Designing a minibinder against the YhcG PDDEXK nuclease domain

An isoleucine at the end of a short helix offers a binder both a greasy side chain to cover and a backbone to hydrogen bond with. It lies beside a patch of aromatic residues on the target, a YhcG PDDEXK nuclease domain-containing protein from Bacillota, possibly represented here by just one domain. All structures and outcomes below are computed, and none is measured.

Target sequence: MKSKEYQRLDNNTKLKLINKEETVVSDFIKNPIVIKNKYNIDKEEITEKILKKLILEDLDNFLKELGTGFSYIENEYKIKVGNTYNYIDILLFNYIYNCFVVIELKVTELKKEHIGQIQIYMNYVDKNIKTINQDKTIGVIICKKDNGYYIEYSSDNRIFSKNYILS

Starting 82-residue binder: DKKKEIKKVFDFYAEKVLKSKNFKEAKEIALEMLRYFKKNHPEELRDIASKLYKKVMNESSDPSKKILSGAVASANAKVARE

Predicted structure:
Amino acid sequence: MKSKEYQRLDNNTKLKLINKEETVVSDFIKNPIVIKNKYNIDKEEITEKILKKLILEDLDNFLKELGTGFSYIENEYKIKVGNTYNYIDILLFNYIYNCFVVIELKVTELKKEHIGQIQIYMNYVDKNIKTINQDKTIGVIICKKDNGYYIEYSSDNRIFSKNYILS
Amino acid sequence: DKKKEIKKVFDFYAEKVLKSKNFKEAKEIALEMLRYFKKNHPEELRDIASKLYKKVMNESSDPSKKILSGAVASANAKVARE
């Protein structure tokens, strides 16, 4: 197979395809995700605000990097958790896999608290937004550096991490 | 009565969503329906949203029409936040 799309898949995804295993939407998301750096900002100096601005100003390319079937819903999607408000960085829907996708942006390495945060958002979507005919919400943390271990030892196999690079 | 009104309104909008040409058109029609139910029959809103998604998902056998189910899901998320 000579597909450029195939070559940009995670090694784990390639193994699943060889072994004819079931796949999920995150398996086909590119890693690293390429974000166009029109401001020529050093990766070490970028802020979450700037990273989100880069993504939203070039949203079609960001969705293309994620893959097929993604629909944009909203950024800063407001949810109420108890008596406080929280904001999902980017809320998407994938109509091929029939699920919502919660995107959280971090300009740091992946941290333990990021998993807890995104779990709350995913569960909120499943409880309050998703309908019974849609599959469980997937969470994707897009971060500067992924050590991989926090996802592996988490109790939630619907949470994934992807690295970004600035081009 | 109330049940007949709900069915008439649902059937009217569901038919329009299924006939939509693209994501934007389908989303706008779905939003209009969901806002109607949020204002006039809020207790039915979540059930109606589920029924619309299921109907669109089941009757969109053409791959090019699968995007309409995404439009319905997007509209539901917008109304849920409002």

That isoleucine is target Ile129, and the patch includes the target's strand residues Tyr77, Phe93 and Phe100, with Tyr95 on a loop. The binder approaches mainly with helices 3 and 4. Each trial makes its swaps on the running best, initially the starting design, and is judged against it.

Trial 1. The swaps are p.Lys54Gln and p.Ala77Phe. Binder Lys54, on helix 3, rests against target Asn133, while Ala77, on helix 4, touches target Ile73 and Phe100 and makes a backbone hydrogen bond to target Tyr77. Computed binding goes down sharply, and no reliable pose emerges. A phenyl ring may not fit where a methyl group sat, though this pair cannot separate the two effects.

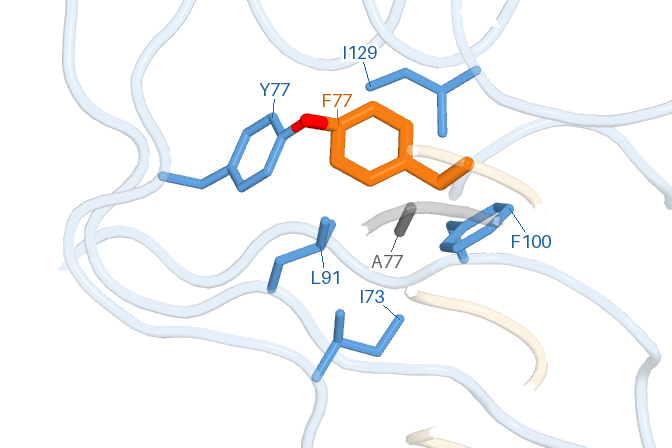
The p.Ala77Phe swap among target Ile73, Tyr77, Leu91, Phe100 and Ile129, with the old side chain gray, the new one orange and target residues blue. Here and below, any dashes link polar atoms that lie close in one sampled model; the discussion ignores those that don't recur across predictions.

Trial 2. Helix 3 receives p.Arg46Phe and p.Tyr53Phe. Arg46 hydrogen bonds to the backbone of target Lys127, Asn128 and Lys130; Tyr53 lies against target Phe93, Asn133 and Gln134 and hydrogen bonds to Asn98. The variant is a far poorer predicted binder, with no trustworthy placement. Both side chains lose their hydrogen-bonding groups, and either loss could be responsible.

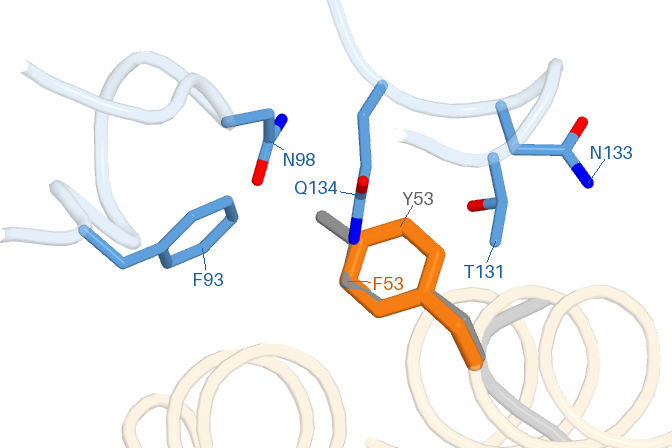
The p.Tyr53Phe swap, laid onto the earlier pose, with target Phe93, Asn98, Thr131, Asn133 and Gln134.

Trial 3. Here p.Arg46Gly alone removes the binder side chain that reaches the backbone of target Lys127, Asn128 and Lys130. Predicted binding is greatly reduced, and the docking becomes uncertain. The end of a helix exposes carbonyl oxygens that suit a positively charged guanidinium, so Arg46 probably anchors the binder by capping the target helix. Glycine may also loosen the binder's own helix.

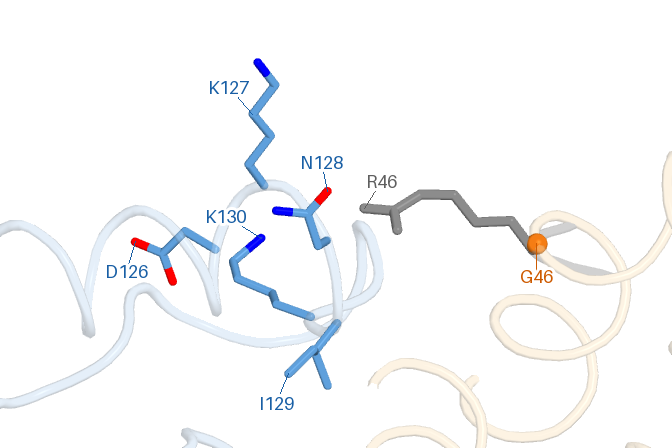
The p.Arg46Gly swap, laid onto the earlier pose, beside target Asp126 through Lys130.

Trial 4. On helix 4, p.Ala77Ile enlarges the residue facing target Ile73 and Phe100, and p.Arg81Met replaces one that touches target Tyr77 and forms a salt bridge with Glu74. The pair is predicted to impair binding severely, and the complex cannot be modelled with confidence. Crowding by the branched isoleucine and loss of the charge pair are both plausible causes.

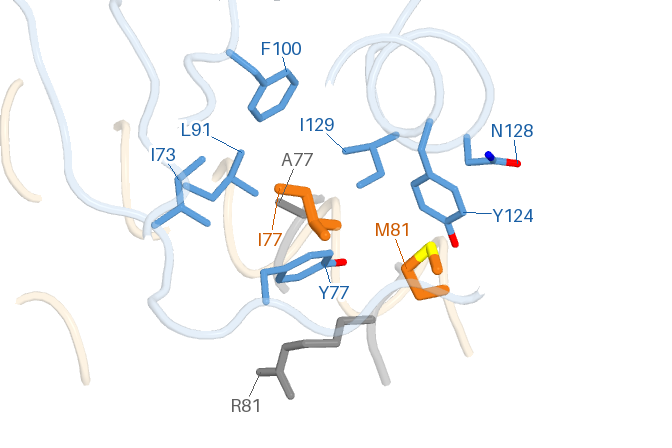
The p.Ala77Ile and p.Arg81Met swaps near target Ile73, Tyr77, Phe100 and Ile129.

Trial 5. With p.Ile67Tyr, an aromatic ring replaces a helix 4 residue that leans on target Tyr95. Computed binding goes down, and there is no dependable pose to inspect. The longer, more polar tyrosine may fit this spot less well, but no contacts are available to confirm that.

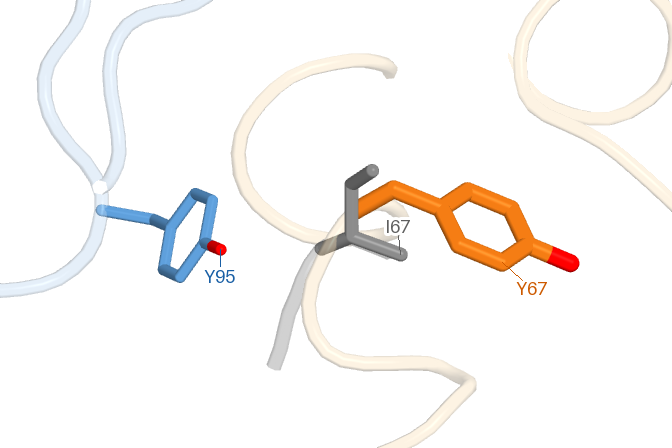
The p.Ile67Tyr swap next to target Tyr95.

Trial 6. This trial combines p.Phe23Asn, at a helix 2 residue touching target Ser71, with p.Ala77Leu, over target Ile73 and Phe100. Predicted binding is much reduced, with no convincing arrangement of the chains. Extra bulk at binder position 77 is again a suspect, although losing the phenylalanine could also disturb the interface or the binder's fold.

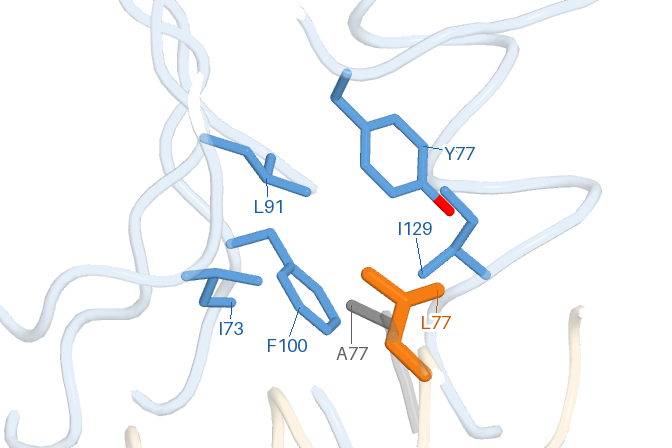
The p.Ala77Leu swap amid target Ile73, Tyr77, Leu91, Phe100 and Ile129.

Trial 7. Now p.Ala77Phe stands alone, replacing the methyl group that meets target Ile73 and Phe100. It is predicted to impair binding heavily, again without a settled pose. This swap is therefore enough to account for trial 1. Hydrophobic neighbours need not mean spare room: the binder's backbone comes within hydrogen-bonding distance of target Tyr77 here, and phenylalanine, isoleucine and leucine probably all hold it too far away.

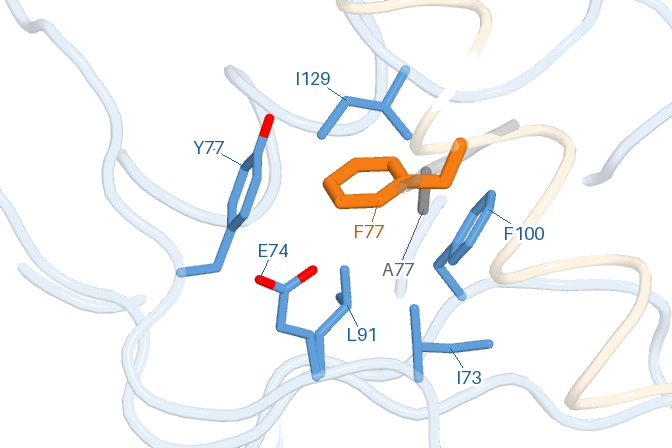
The p.Ala77Phe swap with target Ile73, Glu74, Tyr77, Leu91, Phe100 and Ile129.

Trial 8. The swap p.Asn76His changes a helix 4 residue that hydrogen bonds to the backbone of target Ile129. Computed binding goes up by a wide margin, and this becomes the running best. His76 keeps the hydrogen bond and also packs against Ile129, probably because imidazole combines a polar nitrogen with a flat ring face. Nearby, binder Arg46 trades its backbone bond to target Asn128 for one to Asp126, and binder Ala77 settles against target Tyr77.

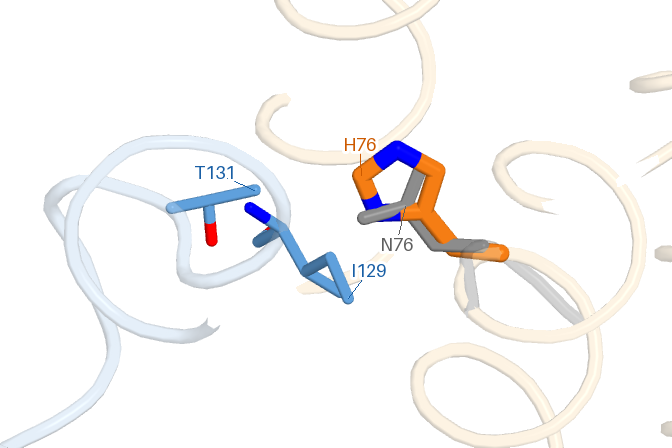
The p.Asn76His swap beside target Ile129 and Thr131.

Trial 9. Helix 3 takes p.Ser50Gly and p.Lys54Glu, whose old side chains touch target Thr131 and Asn133, respectively. Predicted binding is improved, and both swaps join His76 in the running best. Gly50 only grazes Thr131, while Glu54 hydrogen bonds to Asn133. The binder shifts, bringing its Arg46 onto target Ile129, Tyr53 onto Thr131 and Met57 onto Tyr95. In exchange, binder Phe23 leaves target Ser71, and Tyr53 lets go of Asn98 and Asn133. Glycine may allow a closer approach that the carboxylate then secures, but neither swap is tested alone.

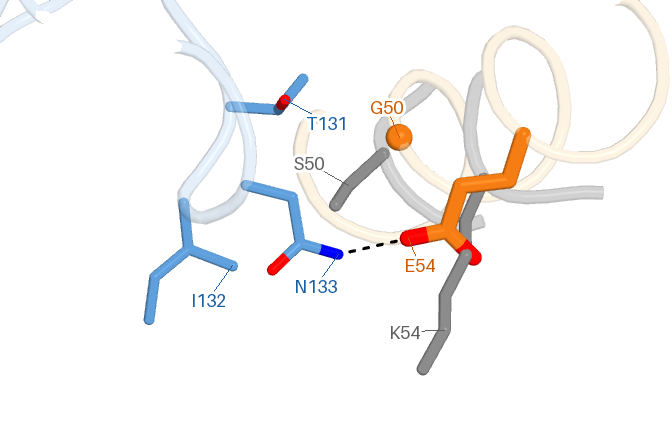
The p.Ser50Gly and p.Lys54Glu swaps along target Thr131, Ile132 and Asn133.

Trial 10. Next, p.Glu54His replaces the binder carboxylate that hydrogen bonds to target Asn133. The result is a poorer predicted binder. Histidine touches Asn133 without bonding to it, and the contacts that binder Arg46, Tyr53 and Met57 gained in trial 9 disappear as Tyr53 returns to target Asn98. This suggests that the glutamate's hydrogen bond helps hold helix 3 in its shifted position.

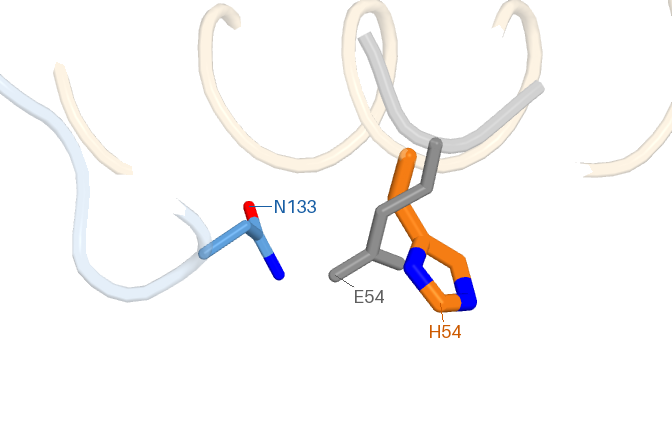
The p.Glu54His swap facing target Asn133.

Trial 11. On helix 4, p.Lys66Arg alters a residue lying against target Tyr95. Predicted binding is essentially unchanged, so the running best keeps its lysine. Arginine holds on to Tyr95, reaches target Gly69 and adds a backbone hydrogen bond to Ser71. These extra contacts bring no evident benefit, perhaps because fixing a flexible side chain costs about as much as they return.

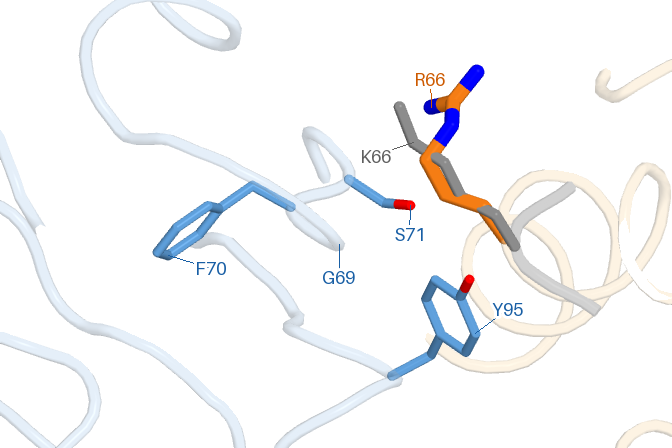
The p.Lys66Arg swap near target Gly69, Phe70, Ser71 and Tyr95.

Trial 12. The swap p.Ser74Trp puts an indole on helix 4, where serine only brushes target Ile73. Computed binding goes down steeply. The tryptophan does pack against Ile73 and hydrogen bond to the backbone of target Tyr72, but the binder moves: its Arg46 leaves target Ile129, Tyr53 leaves Thr131, and Glu54 loses its bond to Asn133. The ring seems to win its local contacts at the expense of the seating of helix 3.

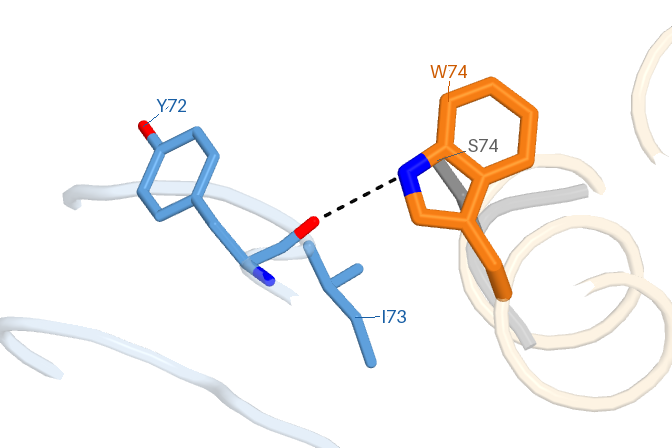
The p.Ser74Trp swap beside target Tyr72 and Ile73.

Trial 13. Two charges enter helix 3 with p.Tyr53Lys and p.Met57Asp. Tyr53 covers target Phe93, Thr131 and Gln134, and Met57 touches target Tyr95. Together they are predicted to impair binding greatly. Lys53 hydrogen bonds to target Asn98 and touches Asn133 and Gln134 but abandons Phe93, while Asp57 finds no lasting partner. Binder Glu54 also loses its hydrogen bond, and Lys65 slips off target Tyr95. Uncovering the target's aromatic rings is the likely cost, though each swap's share is unknown.

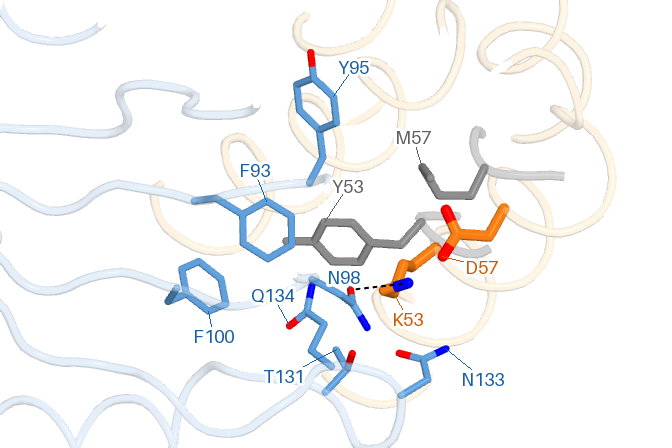
The p.Tyr53Lys and p.Met57Asp swaps with target Phe93, Tyr95, Asn98, Asn133 and Gln134.

Trial 14. Here p.Ala49Ser changes a helix 3 residue that scarcely reaches target Thr131, and p.His76Phe replaces the ring that both covers target Ile129 and bonds to its backbone. Predicted binding is reduced. Ser49 stays marginal, Phe76 keeps the packing without the hydrogen bond, and the binder shifts, losing the contacts its Arg46, Tyr53 and Met57 gained in trial 9. The missing imidazole nitrogen is the likelier cause, but the serine cannot be excluded.

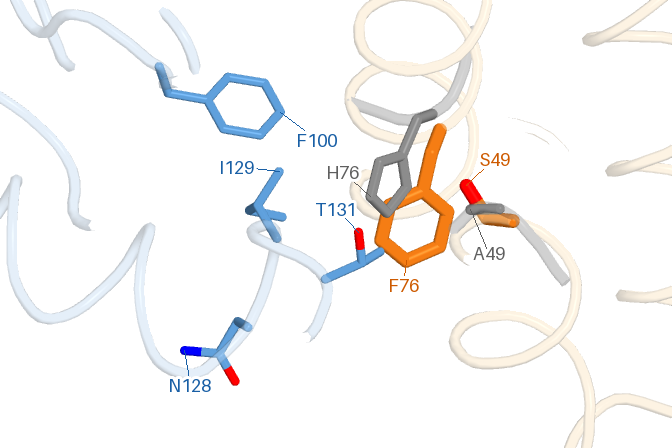
The p.His76Phe and p.Ala49Ser swaps near target Phe100, Asn128, Ile129 and Thr131.

Trial 15. With p.Lys66Glu, the charge is reversed on a binder residue resting against target Tyr95. Computed binding goes down. Glutamate still touches Tyr95, yet binder Met57 no longer does, Arg46 leaves target Ile129, and Tyr53 moves from Thr131 to Asn98. A carboxylate may be unwelcome beside the electron-rich ring, although the local contacts do not explain the wider changes.

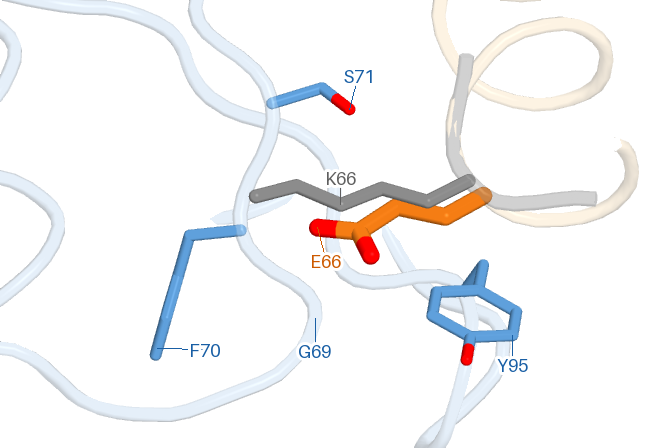
The p.Lys66Glu swap alongside target Gly69, Phe70, Ser71 and Tyr95.

Trial 16. The swap p.Lys66Leu places an uncharged side chain where lysine meets target Tyr95. Predicted binding is about the same, and lysine stays. Leucine touches target Tyr95 and Gly69. Taken with the arginine and glutamate variants, this suggests that the position needs some hydrocarbon against the ring, can do without a positive charge, and tolerates a negative one poorly.

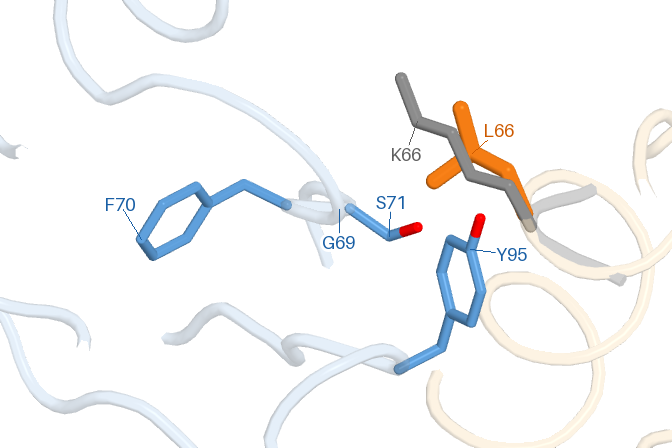
The p.Lys66Leu swap by target Gly69, Phe70, Ser71 and Tyr95.

Trial 17. On helix 4, p.Ala80Ile enlarges a residue in contact with target Ile129. This variant is a poorer predicted binder. The two isoleucines touch, but the binder is displaced: its Arg46 comes off target Ile129, Tyr53 comes off Thr131, and Glu54 no longer bonds to Asn133. Alanine probably already fills the available space.

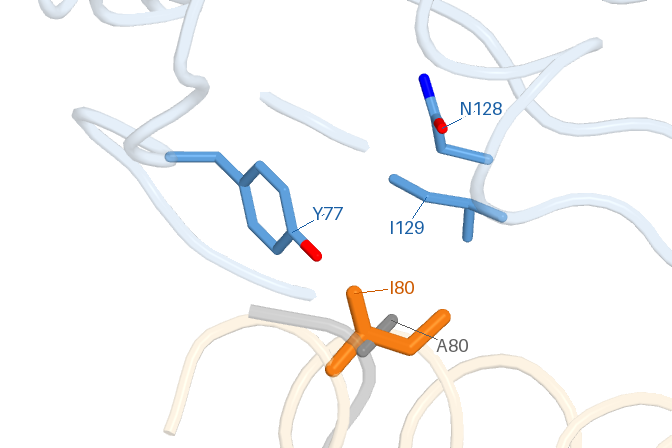
The p.Ala80Ile swap next to target Tyr77, Asn128 and Ile129.

Trial 18. With p.Glu54Leu, a nonpolar side chain replaces the binder's hydrogen-bonding partner for target Asn133. The swap is predicted to impair binding. Leucine simply rests on Asn133, while binder Arg46 and Ala80 lose target Ile129 and Tyr53 exchanges Thr131 for Asn98. As with histidine, touching the asparagine appears to be no substitute for bonding to it.

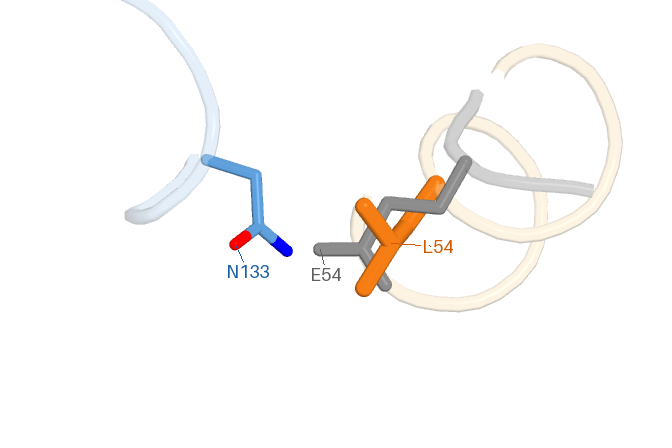
The p.Glu54Leu swap opposite target Asn133.

The best design overall comes from trial 9 and carries p.Ser50Gly, p.Lys54Glu and p.Asn76His. It is a far better predicted binder than the starting design, and its interface is modelled with confidence.

Final binder sequence: DKKKEIKKVFDFYAEKVLKSKNFKEAKEIALEMLRYFKKNHPEELRDIAGKLYEKVMNESSDPSKKILSGAVASAHAKVARE

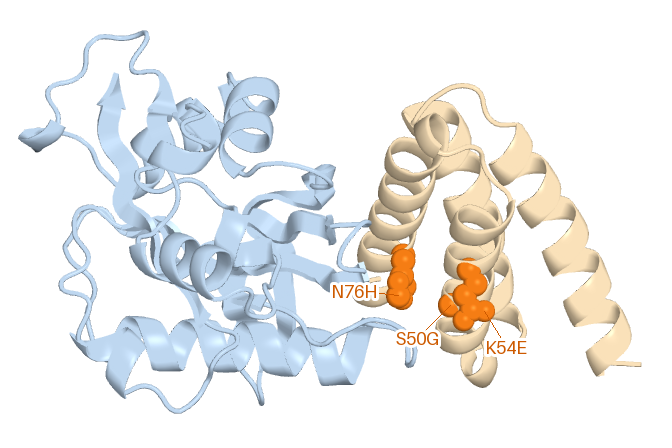
The whole final complex, with the target pale blue, the binder pale orange and the side chains that differ from the start as orange spheres.

The predictions favor a binder that grips the backbone around target Ile129. Arginine at binder position 46 bonds to the backbone of target Asp126, Lys127 and Lys130, and histidine at 76 both bonds to Ile129 and covers it. Glutamate at 54, which arrives together with glycine at 50, supplies a hydrogen bond to target Asn133 that neither histidine nor leucine reproduces.

Over the aromatic patch, the predictions favor keeping binder Tyr53 on target Phe93, Ala73 on Phe93 and Phe100, and Met57 and Lys65 on Tyr95, with lysine, arginine or leucine equally acceptable at 66. Binder Arg81 retains its salt bridge to target Glu74, though its contribution is never isolated. They disfavor bulky side chains at binder positions 74, 77 and 80, tyrosine at 67, glutamate at 66, the charged pair tried at 53 and 57, and removal of Arg46. Where helix 4 already lies close to the target, small residues appear to serve best.